Biochemist: The target is a DUF1249 domain-containing protein from Gammaproteobacteria, possibly just one domain of it: MLNLVRPINKSFCLQVLCEENYTRLSRLIPKITEGDFNSIAVDSQVIATGPFTYTVYFQHAHTSKEATKSRFKCRVYLDTKSVEVIHIDEHVSSGQQQNLSPKEILNNKWAINYFFEKWLTFLLSFADEHSRQQTINA

The starting design is a 72-residue minibinder: MIELTFYEDDFVIYNYLEPVDSDGYRKLKILITDENGNEHTLRYRYDASKTLSEVFREYSDEINRVFELLRQ

Backbone model:
């Protein structure tokens, strides 16, 4: 009965991912809802502001480690509580004029936002491990 | 006005969100365009406490019917 298992739209899944990433990011940047990007774990460079939106570069505060050298250019939507990666700086940008199909655009957006999810999850696990190590004889 | 662009198969989906009104509701206009220039418009008013992904899940059947119509 294939009509009982409906295909999930990939664009819908991408929106869910971007909303979940905002939640992850808000745990790392506690006052993000106020437009305050101060954080112990994340270096932020705001490069543009608009109504309820920010374009921000995010990077791990301890950038000496190779696994955390990525710099993410993101659009942060405060009103809809989501964050979308525009591109990742460590890649030599090919954001030059290309005639990408909508499917190709979606696939690219999925890939970079999924990588961002993994990066945020890594930073959160690092923070959790640091907190646990401070609690001896729990 | 907030504008978000989504991509699905060969469709470009423009989402226009008005500011939350005094009753706590938000108007959403969804413009679905195909590669041939055909367009379909959907309009919703939803409780702004919902996330956009929750709204899309709620209306997914109607949105997918538009996709099927345009694929013909």
């Amino acid at each position: 009965m294939l009509n009982l298992v409906r295909p999930i739209n990939k664009s819908f899944c991408l929106q869910v991912l971007c909303e979940e990433n905002y939640t992850r990011l808000s745990r790392l940047i506690p006052k993000i809802t106020e437009g305050d990007f101060n954080s112990i774990a994340v270096d932020s460079q705001v490069i543009a502001t608009g109504p309820f939106t920010y374009t921000v570069y995010f990077q791990h505060a301890h950038t000496s480690k190779e696994a955390t050298k990525s710099r993410f250019k993101c659009r942060v939507y405060l009103d809809t509580k989501s964050v979308e990666v525009i591109h990742i700086d460590e890649h030599v940008s090919s954001g030059q004029q290309q005639n990408l199909s909508p499917k190709e655009i979606l696939n690219n957006k999925w890939a970079i936002n999924y990588f961002f999810e993994k990066w945020l999850t890594f930073l959160l696990s690092f923070a959790d491990e640091h907190s646990r190590q401070q609690t001896i004889n729990a | 006005m907030i504008e978000l662009t989504f991509y699905e198969d060969d469709f470009v989906i423009y989402n226009y969100l008005e500011p939350v009104d005094s009753d706590g509701y938000r108007k959403l206009k969804i413009l679905i365009t195909d590669e041939n220039g055909n367009e379909h418009t959907l309009r919703y008013r939803y409780d702004a406490s919902k996330t956009l992904s929750e709204v899309f899940r709620e209306y997914s059947d109607e949105i997918n019917r538009v996709f099927e119509l345009l694929r013909q």

How does it sit?

Structural biologist: The binder's first strand lays Phe6 against target Ser11 and Gln15, and Tyr7 against target Pro102, Ile105 and Lys109. Its helix sets Leu52, Ser53 and Phe56 along the target helix bearing Phe12, Gln15, Val16 and Glu19. Binder Arg26 and Asp61 form salt bridges with target Asp79 and Arg6, respectively. All the structures and binding effects we discuss are computed predictions, with no laboratory measurement behind them.

Biochemist: Is the binder's Glu3→His mutant a predicted improvement or a regression?

Structural biologist: An improvement, and it becomes the running best. Glu3, in the opening loop, has no stable contact, and histidine only grazes target Tyr77. That explains little, though removing a negative charge near target Asp79 may help.

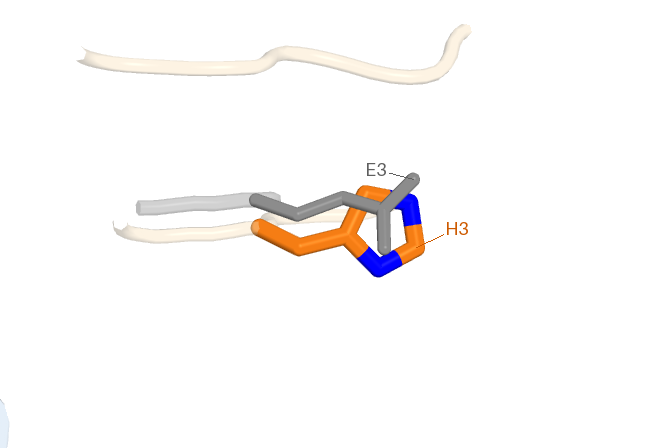
Glu3→His, with the old side chain gray and the new one orange; target residues, blue in these close-ups, are too distant to appear here. Here and below, any dashes link polar atoms that lie close in one sampled model; the text goes by what most predictions agree on, which may be fewer bonds.

Biochemist: Does Leu52→Gln gain or lose predicted affinity against that running best?

Structural biologist: It loses affinity. Both residues, in the binder's helix, rest on target Gln15 and hydrogen-bond through their backbone to target Glu19. Glutamine also reaches target Thr80, while neighboring contacts shuffle and binder Ile63 leaves target Phe12. Possibly the polar amide pays a cost for burial that leucine avoids.

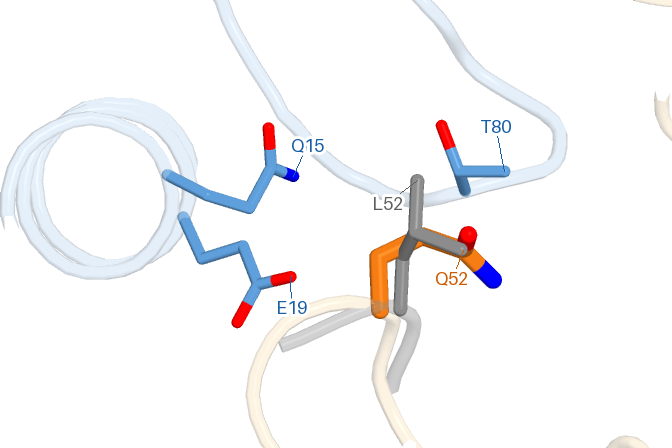
Leu52→Gln with target Gln15, Glu19 and Thr80.

Biochemist: Does Arg26→Gln impair modelled binding?

Structural biologist: Yes, severely. From the binder's third strand, Arg26 forms the salt bridge with target Asp79. Glutamine is shorter and neutral, and the mutant cannot be placed reliably on the target. I infer that this charge pair helps fix the binder's position.

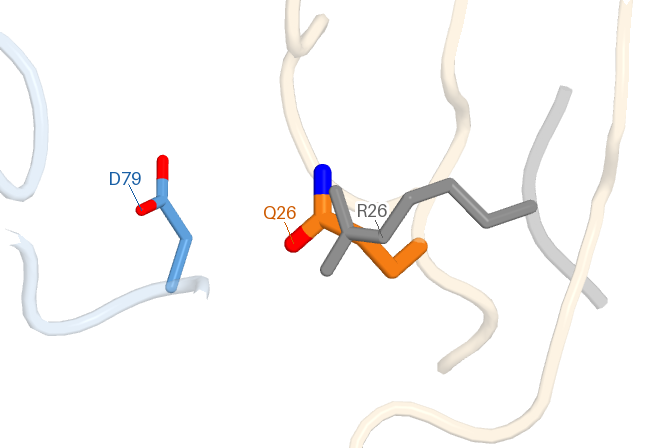
Arg26→Gln with target Asp79.

Biochemist: Is predicted binding gained or reduced with Leu4→Met?

Structural biologist: Gained, by a large margin, so this is the new running best. Leucine in this loop lies against target Tyr77. Methionine also reaches target Leu14, Gln15, Cys18, Glu84 and Lys109, and its backbone hydrogen-bonds to Tyr77. Its long, unbranched side chain seems to fit a recess that leucine cannot fill. Binder Ile2 loses its contacts, but Met1 settles on target Phe52, and His3 now packs against target Tyr77 and hydrogen-bonds to target Asp79.

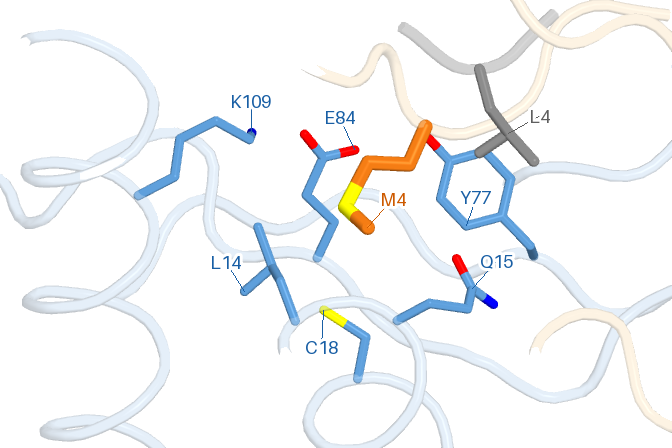
Leu4→Met with target Leu14, Gln15, Cys18, Tyr77, Glu84 and Lys109.

Biochemist: What affinity change is expected for Asp10→Phe?

Structural biologist: A large decrease. Asp10 sits in the loop after the binder's first strand and just brushes target Pro102. With phenylalanine, no trustworthy complex emerges. So slight a contact doesn't explain that; perhaps the turn needs a small polar residue to hold its shape.

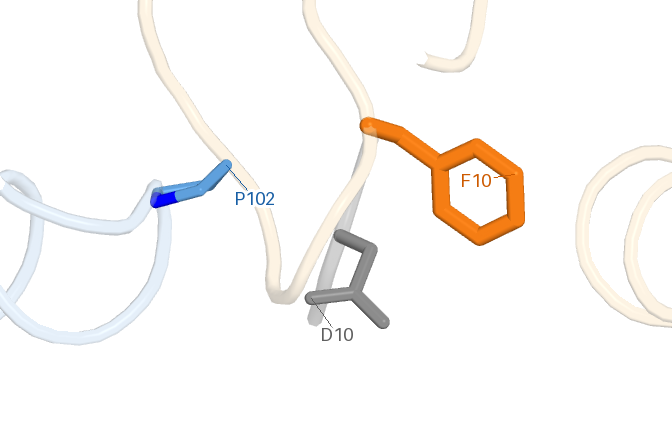
Asp10→Phe, overlaid on the earlier design's pose, with target Pro102.

Biochemist: Is modelled binding preserved, improved or reduced following His3→Glu?

Structural biologist: Greatly reduced. This restores the original residue, now beside Met4. Histidine lies against target Tyr77, Asp79 and Thr80 and hydrogen-bonds to Asp79, whereas glutamate hardly reaches Tyr77. Binder Met4 also loses target Leu14 and Gln15, and Met1 loses target Phe52. Repulsion from Asp79 could be unseating the loop, which fits histidine's advantage in both comparisons.

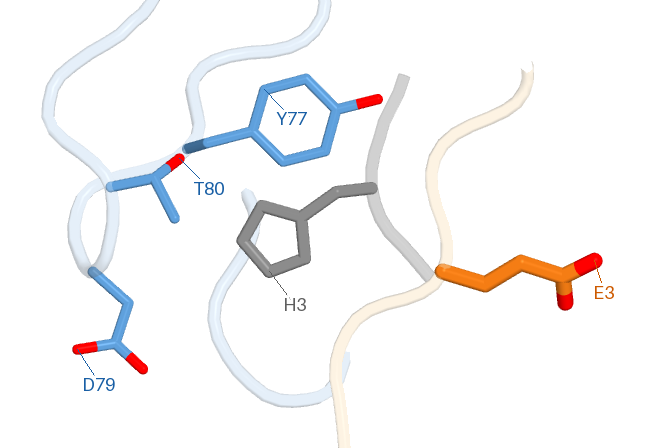
His3→Glu with target Tyr77, Asp79 and Thr80.

Biochemist: Is Phe56→Asp an improvement or a regression in predicted binding?

Structural biologist: A major regression. Phe56, in the binder's helix, packs against target Phe12, and with aspartate the binder finds no convincing placement. A short, charged side chain is probably a poor cover for that exposed hydrophobic ring.

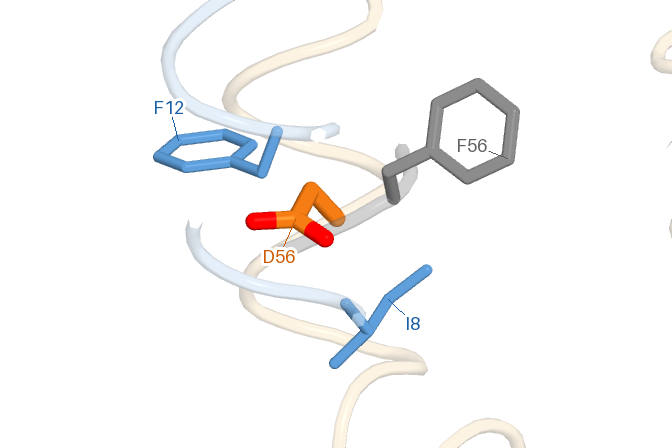
Phe56→Asp, overlaid on the earlier design's pose, with target Ile8 and Phe12.

Biochemist: Does Asp9→Ser gain or lose computed affinity?

Structural biologist: It loses a great deal. In the running best, this loop aspartate only skims target Pro7, Pro102 and Lys103. Serine makes a backbone-to-backbone hydrogen bond with Lys103, as aspartate does in the starting design, but binder His3 comes away from target Tyr77 and Asp79. The local contacts don't account for the loss, though aspartate's charge may suit the nearby lysine.

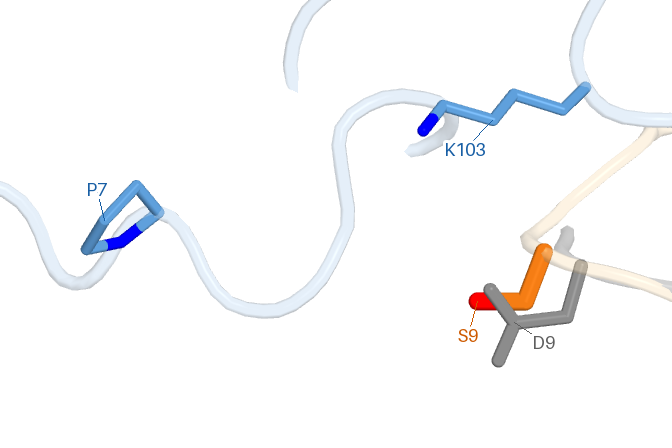
Asp9→Ser with target Pro7 and Lys103.

Biochemist: Does Arg57→Ile impair predicted binding?

Structural biologist: No, it improves binding and joins His3 and Met4 in the running best. Arginine at this helix position makes only glancing contact with target Phe12, while isoleucine packs against target Ile8. A compact hydrocarbon plausibly suits this greasy patch better than a long, charged chain. Binder His3 also gains a hydrogen bond to target Thr80.

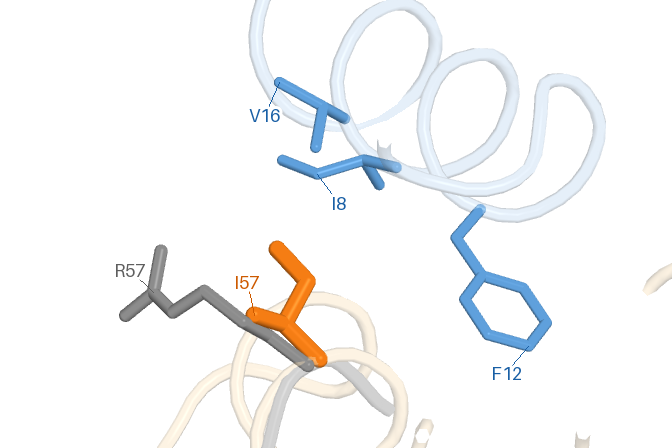
Arg57→Ile with target Ile8, Phe12 and Val16.

Biochemist: Is modelled binding gained or reduced with Phe56→Arg?

Structural biologist: Sharply reduced. Where phenylalanine rests on target Phe12, arginine leaves no dependable binding arrangement. Since both a short negative residue and a long positive one fare badly, the position appears to need nonpolar character.

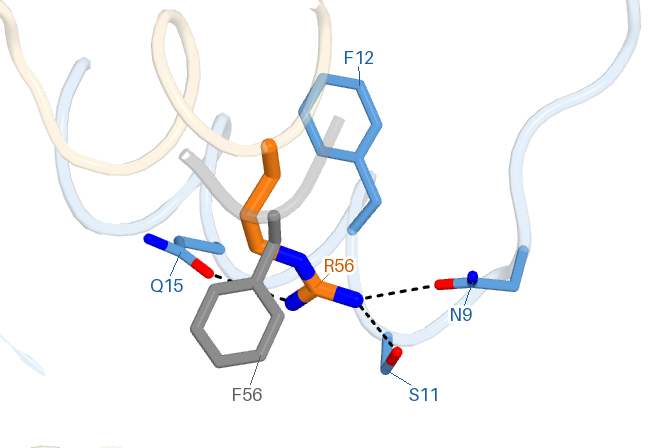
Phe56→Arg with target Asn9, Ser11, Phe12 and Gln15.

Biochemist: What is the expected affinity change for Ile63→Met?

Structural biologist: A decrease. Both residues contact target Phe12 from the binder's helix. Elsewhere, binder His3 picks up target Gln15 and Pro19 picks up target Phe52, but Ile57 loses target Ile8. The more flexible methionine may hold the helix less precisely against the target.

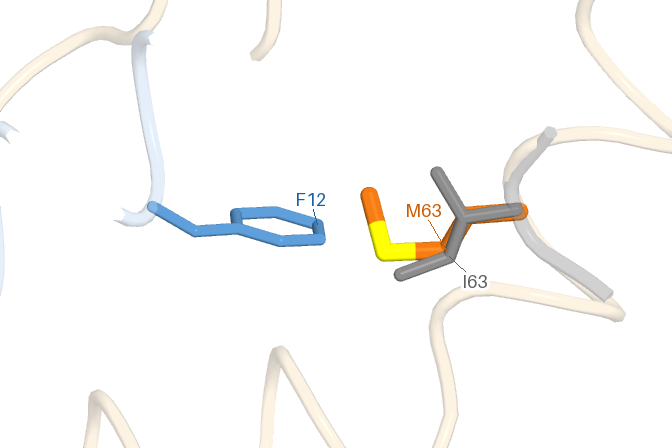
Ile63→Met with target Phe12.

Biochemist: Following Asp10→Trp, is predicted binding preserved, improved or reduced?

Structural biologist: Heavily reduced. Aspartate's light touch on target Pro102 gives way to a complex too uncertain to interpret. Both aromatic replacements behave this way, but they cannot tell us whether added bulk or lost charge is responsible.

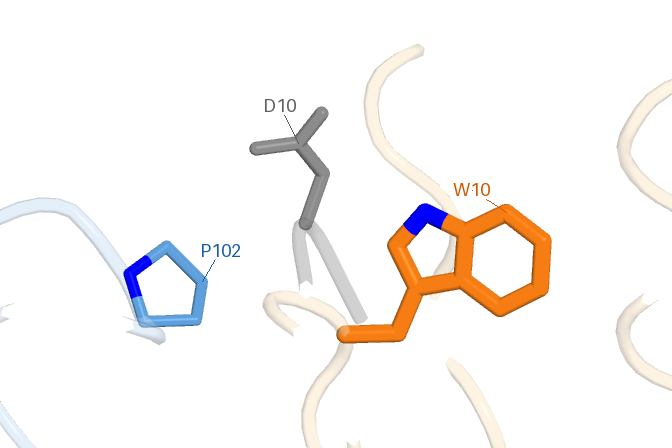
Asp10→Trp, overlaid on the earlier design's pose, with target Pro102.

Biochemist: Is Phe56→Leu a predicted improvement or a regression?

Structural biologist: Neither; it performs about on par, and the running best keeps phenylalanine. Leucine still packs against target Phe12, and binder Ile57 joins it there. Binder His3 gives up target Tyr77 and Thr80, while Ile2 gains target Tyr77 and Asp79. Taken with the charged mutants, this suggests that position 56 needs a hydrophobic side chain, though not necessarily a ring.

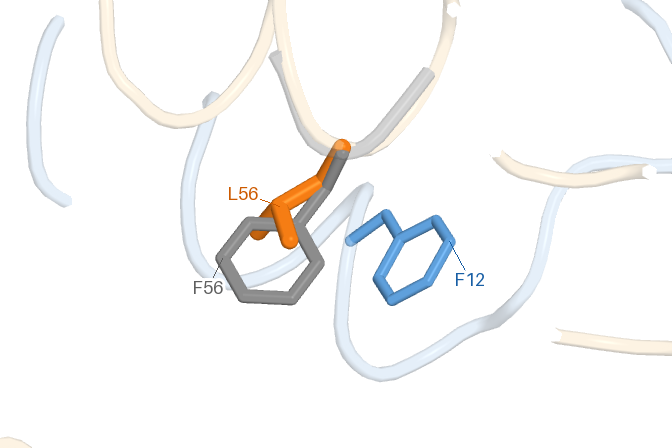
Phe56→Leu with target Phe12.

Biochemist: Does Phe6→Tyr gain or lose modelled affinity?

Structural biologist: It loses affinity, and substantially. From the first strand, phenylalanine nestles against target Ser11, Phe12 and Gln15. Tyrosine keeps Ser11 and Gln15 and hydrogen-bonds to the latter, but loses Phe12. Accommodating the hydroxyl may shift the ring, at a cost the new hydrogen bond doesn't repay.

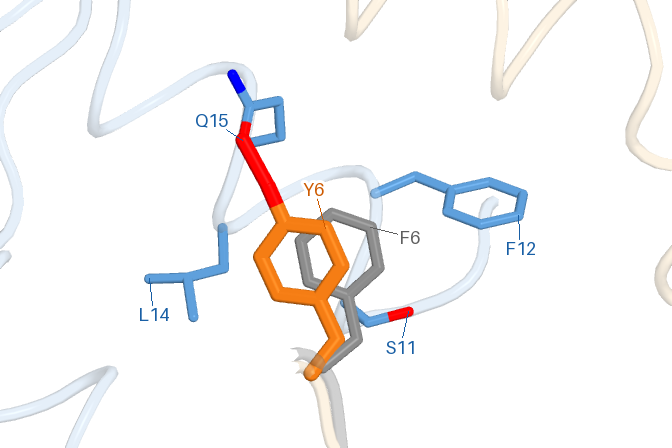
Phe6→Tyr with target Ser11, Phe12, Leu14 and Gln15.

Biochemist: Is Met1→Gly predicted to impair binding?

Structural biologist: No; binding is left essentially intact, and the running best stands. The terminal methionine lies on target Pro51 and Phe52, while glycine holds no lasting contact, and binder His3 loses its hydrogen bond to target Thr80. Packing at a mobile chain end may simply contribute little.

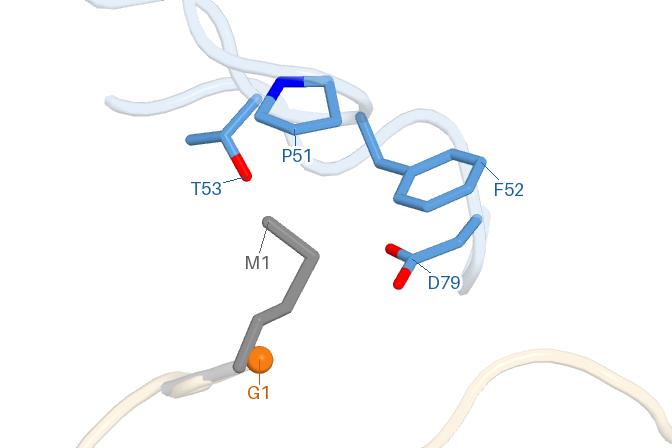
Met1→Gly with target Pro51, Phe52, Thr53 and Asp79.

Biochemist: Is computed binding gained or reduced with Asp9→Trp?

Structural biologist: Reduced, drastically. In the running best, the backbone of Asp9 hydrogen-bonds to that of target Lys103, and with tryptophan there is no credible docked structure. Small serine also fares badly, so bulk alone is an unlikely explanation. Aspartate itself may matter, for its charge or for shaping the loop.

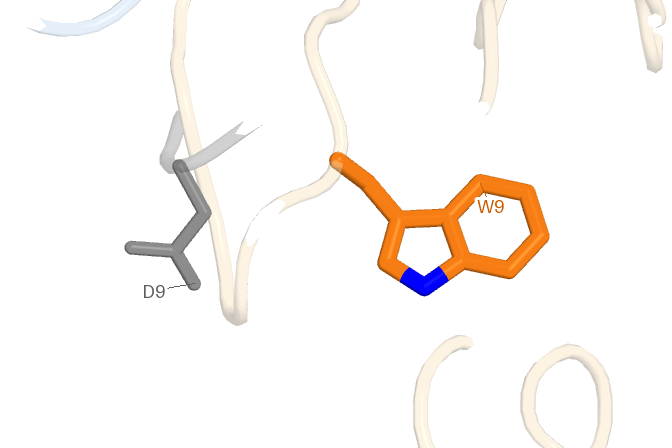
Asp9→Trp, overlaid on the earlier design's pose, with no target residue near enough to draw.

Biochemist: Which design comes out best overall?

Structural biologist: Glu3→His/Leu4→Met/Arg57→Ile, which has a confidently modelled interface and is predicted to bind far better than the start. Its sequence is: MIHMTFYEDDFVIYNYLEPVDSDGYRKLKILITDENGNEHTLRYRYDASKTLSEVFIEYSDEINRVFELLRQ

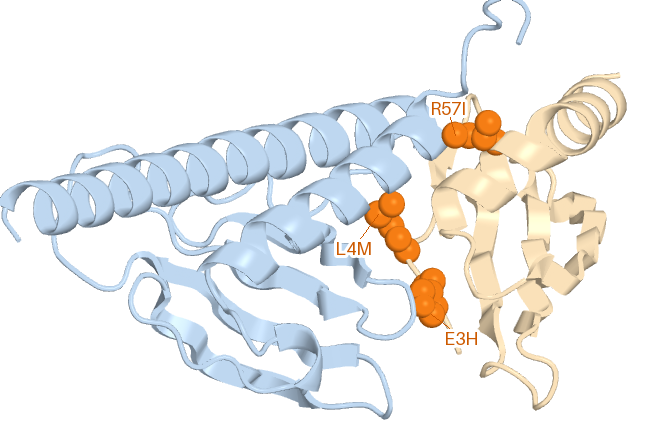
The whole final complex, with the target pale blue, the binder pale orange and the side chains that differ from the start as orange spheres.

Biochemist: So what does this target want from a binder?

Structural biologist: The predictions favor hydrophobic packing along the target's helix. That means methionine at binder position 4, reaching toward target Leu14 and Cys18, and Phe6, Ile63 and either phenylalanine or leucine at 56 around target Phe12. Binder Ile57 covers target Ile8, and Leu52 rests on target Gln15. Near target Asp79, they favor a hydrogen-bonding histidine at 3 and a positively charged arginine at 26.

Binder Tyr7, Glu8, Ser53 and Asp61 also hold contacts in the final model, though no substitution probes them, and the side chain of Met1 looks dispensable. The predictions argue against glutamate at 3, glutamine at 26 or 52, a ring hydroxyl at 6, either charge at 56 and methionine at 63. They also favor keeping the loop aspartates at 9 and 10, whose sparse contacts understate how poorly the replacements fare.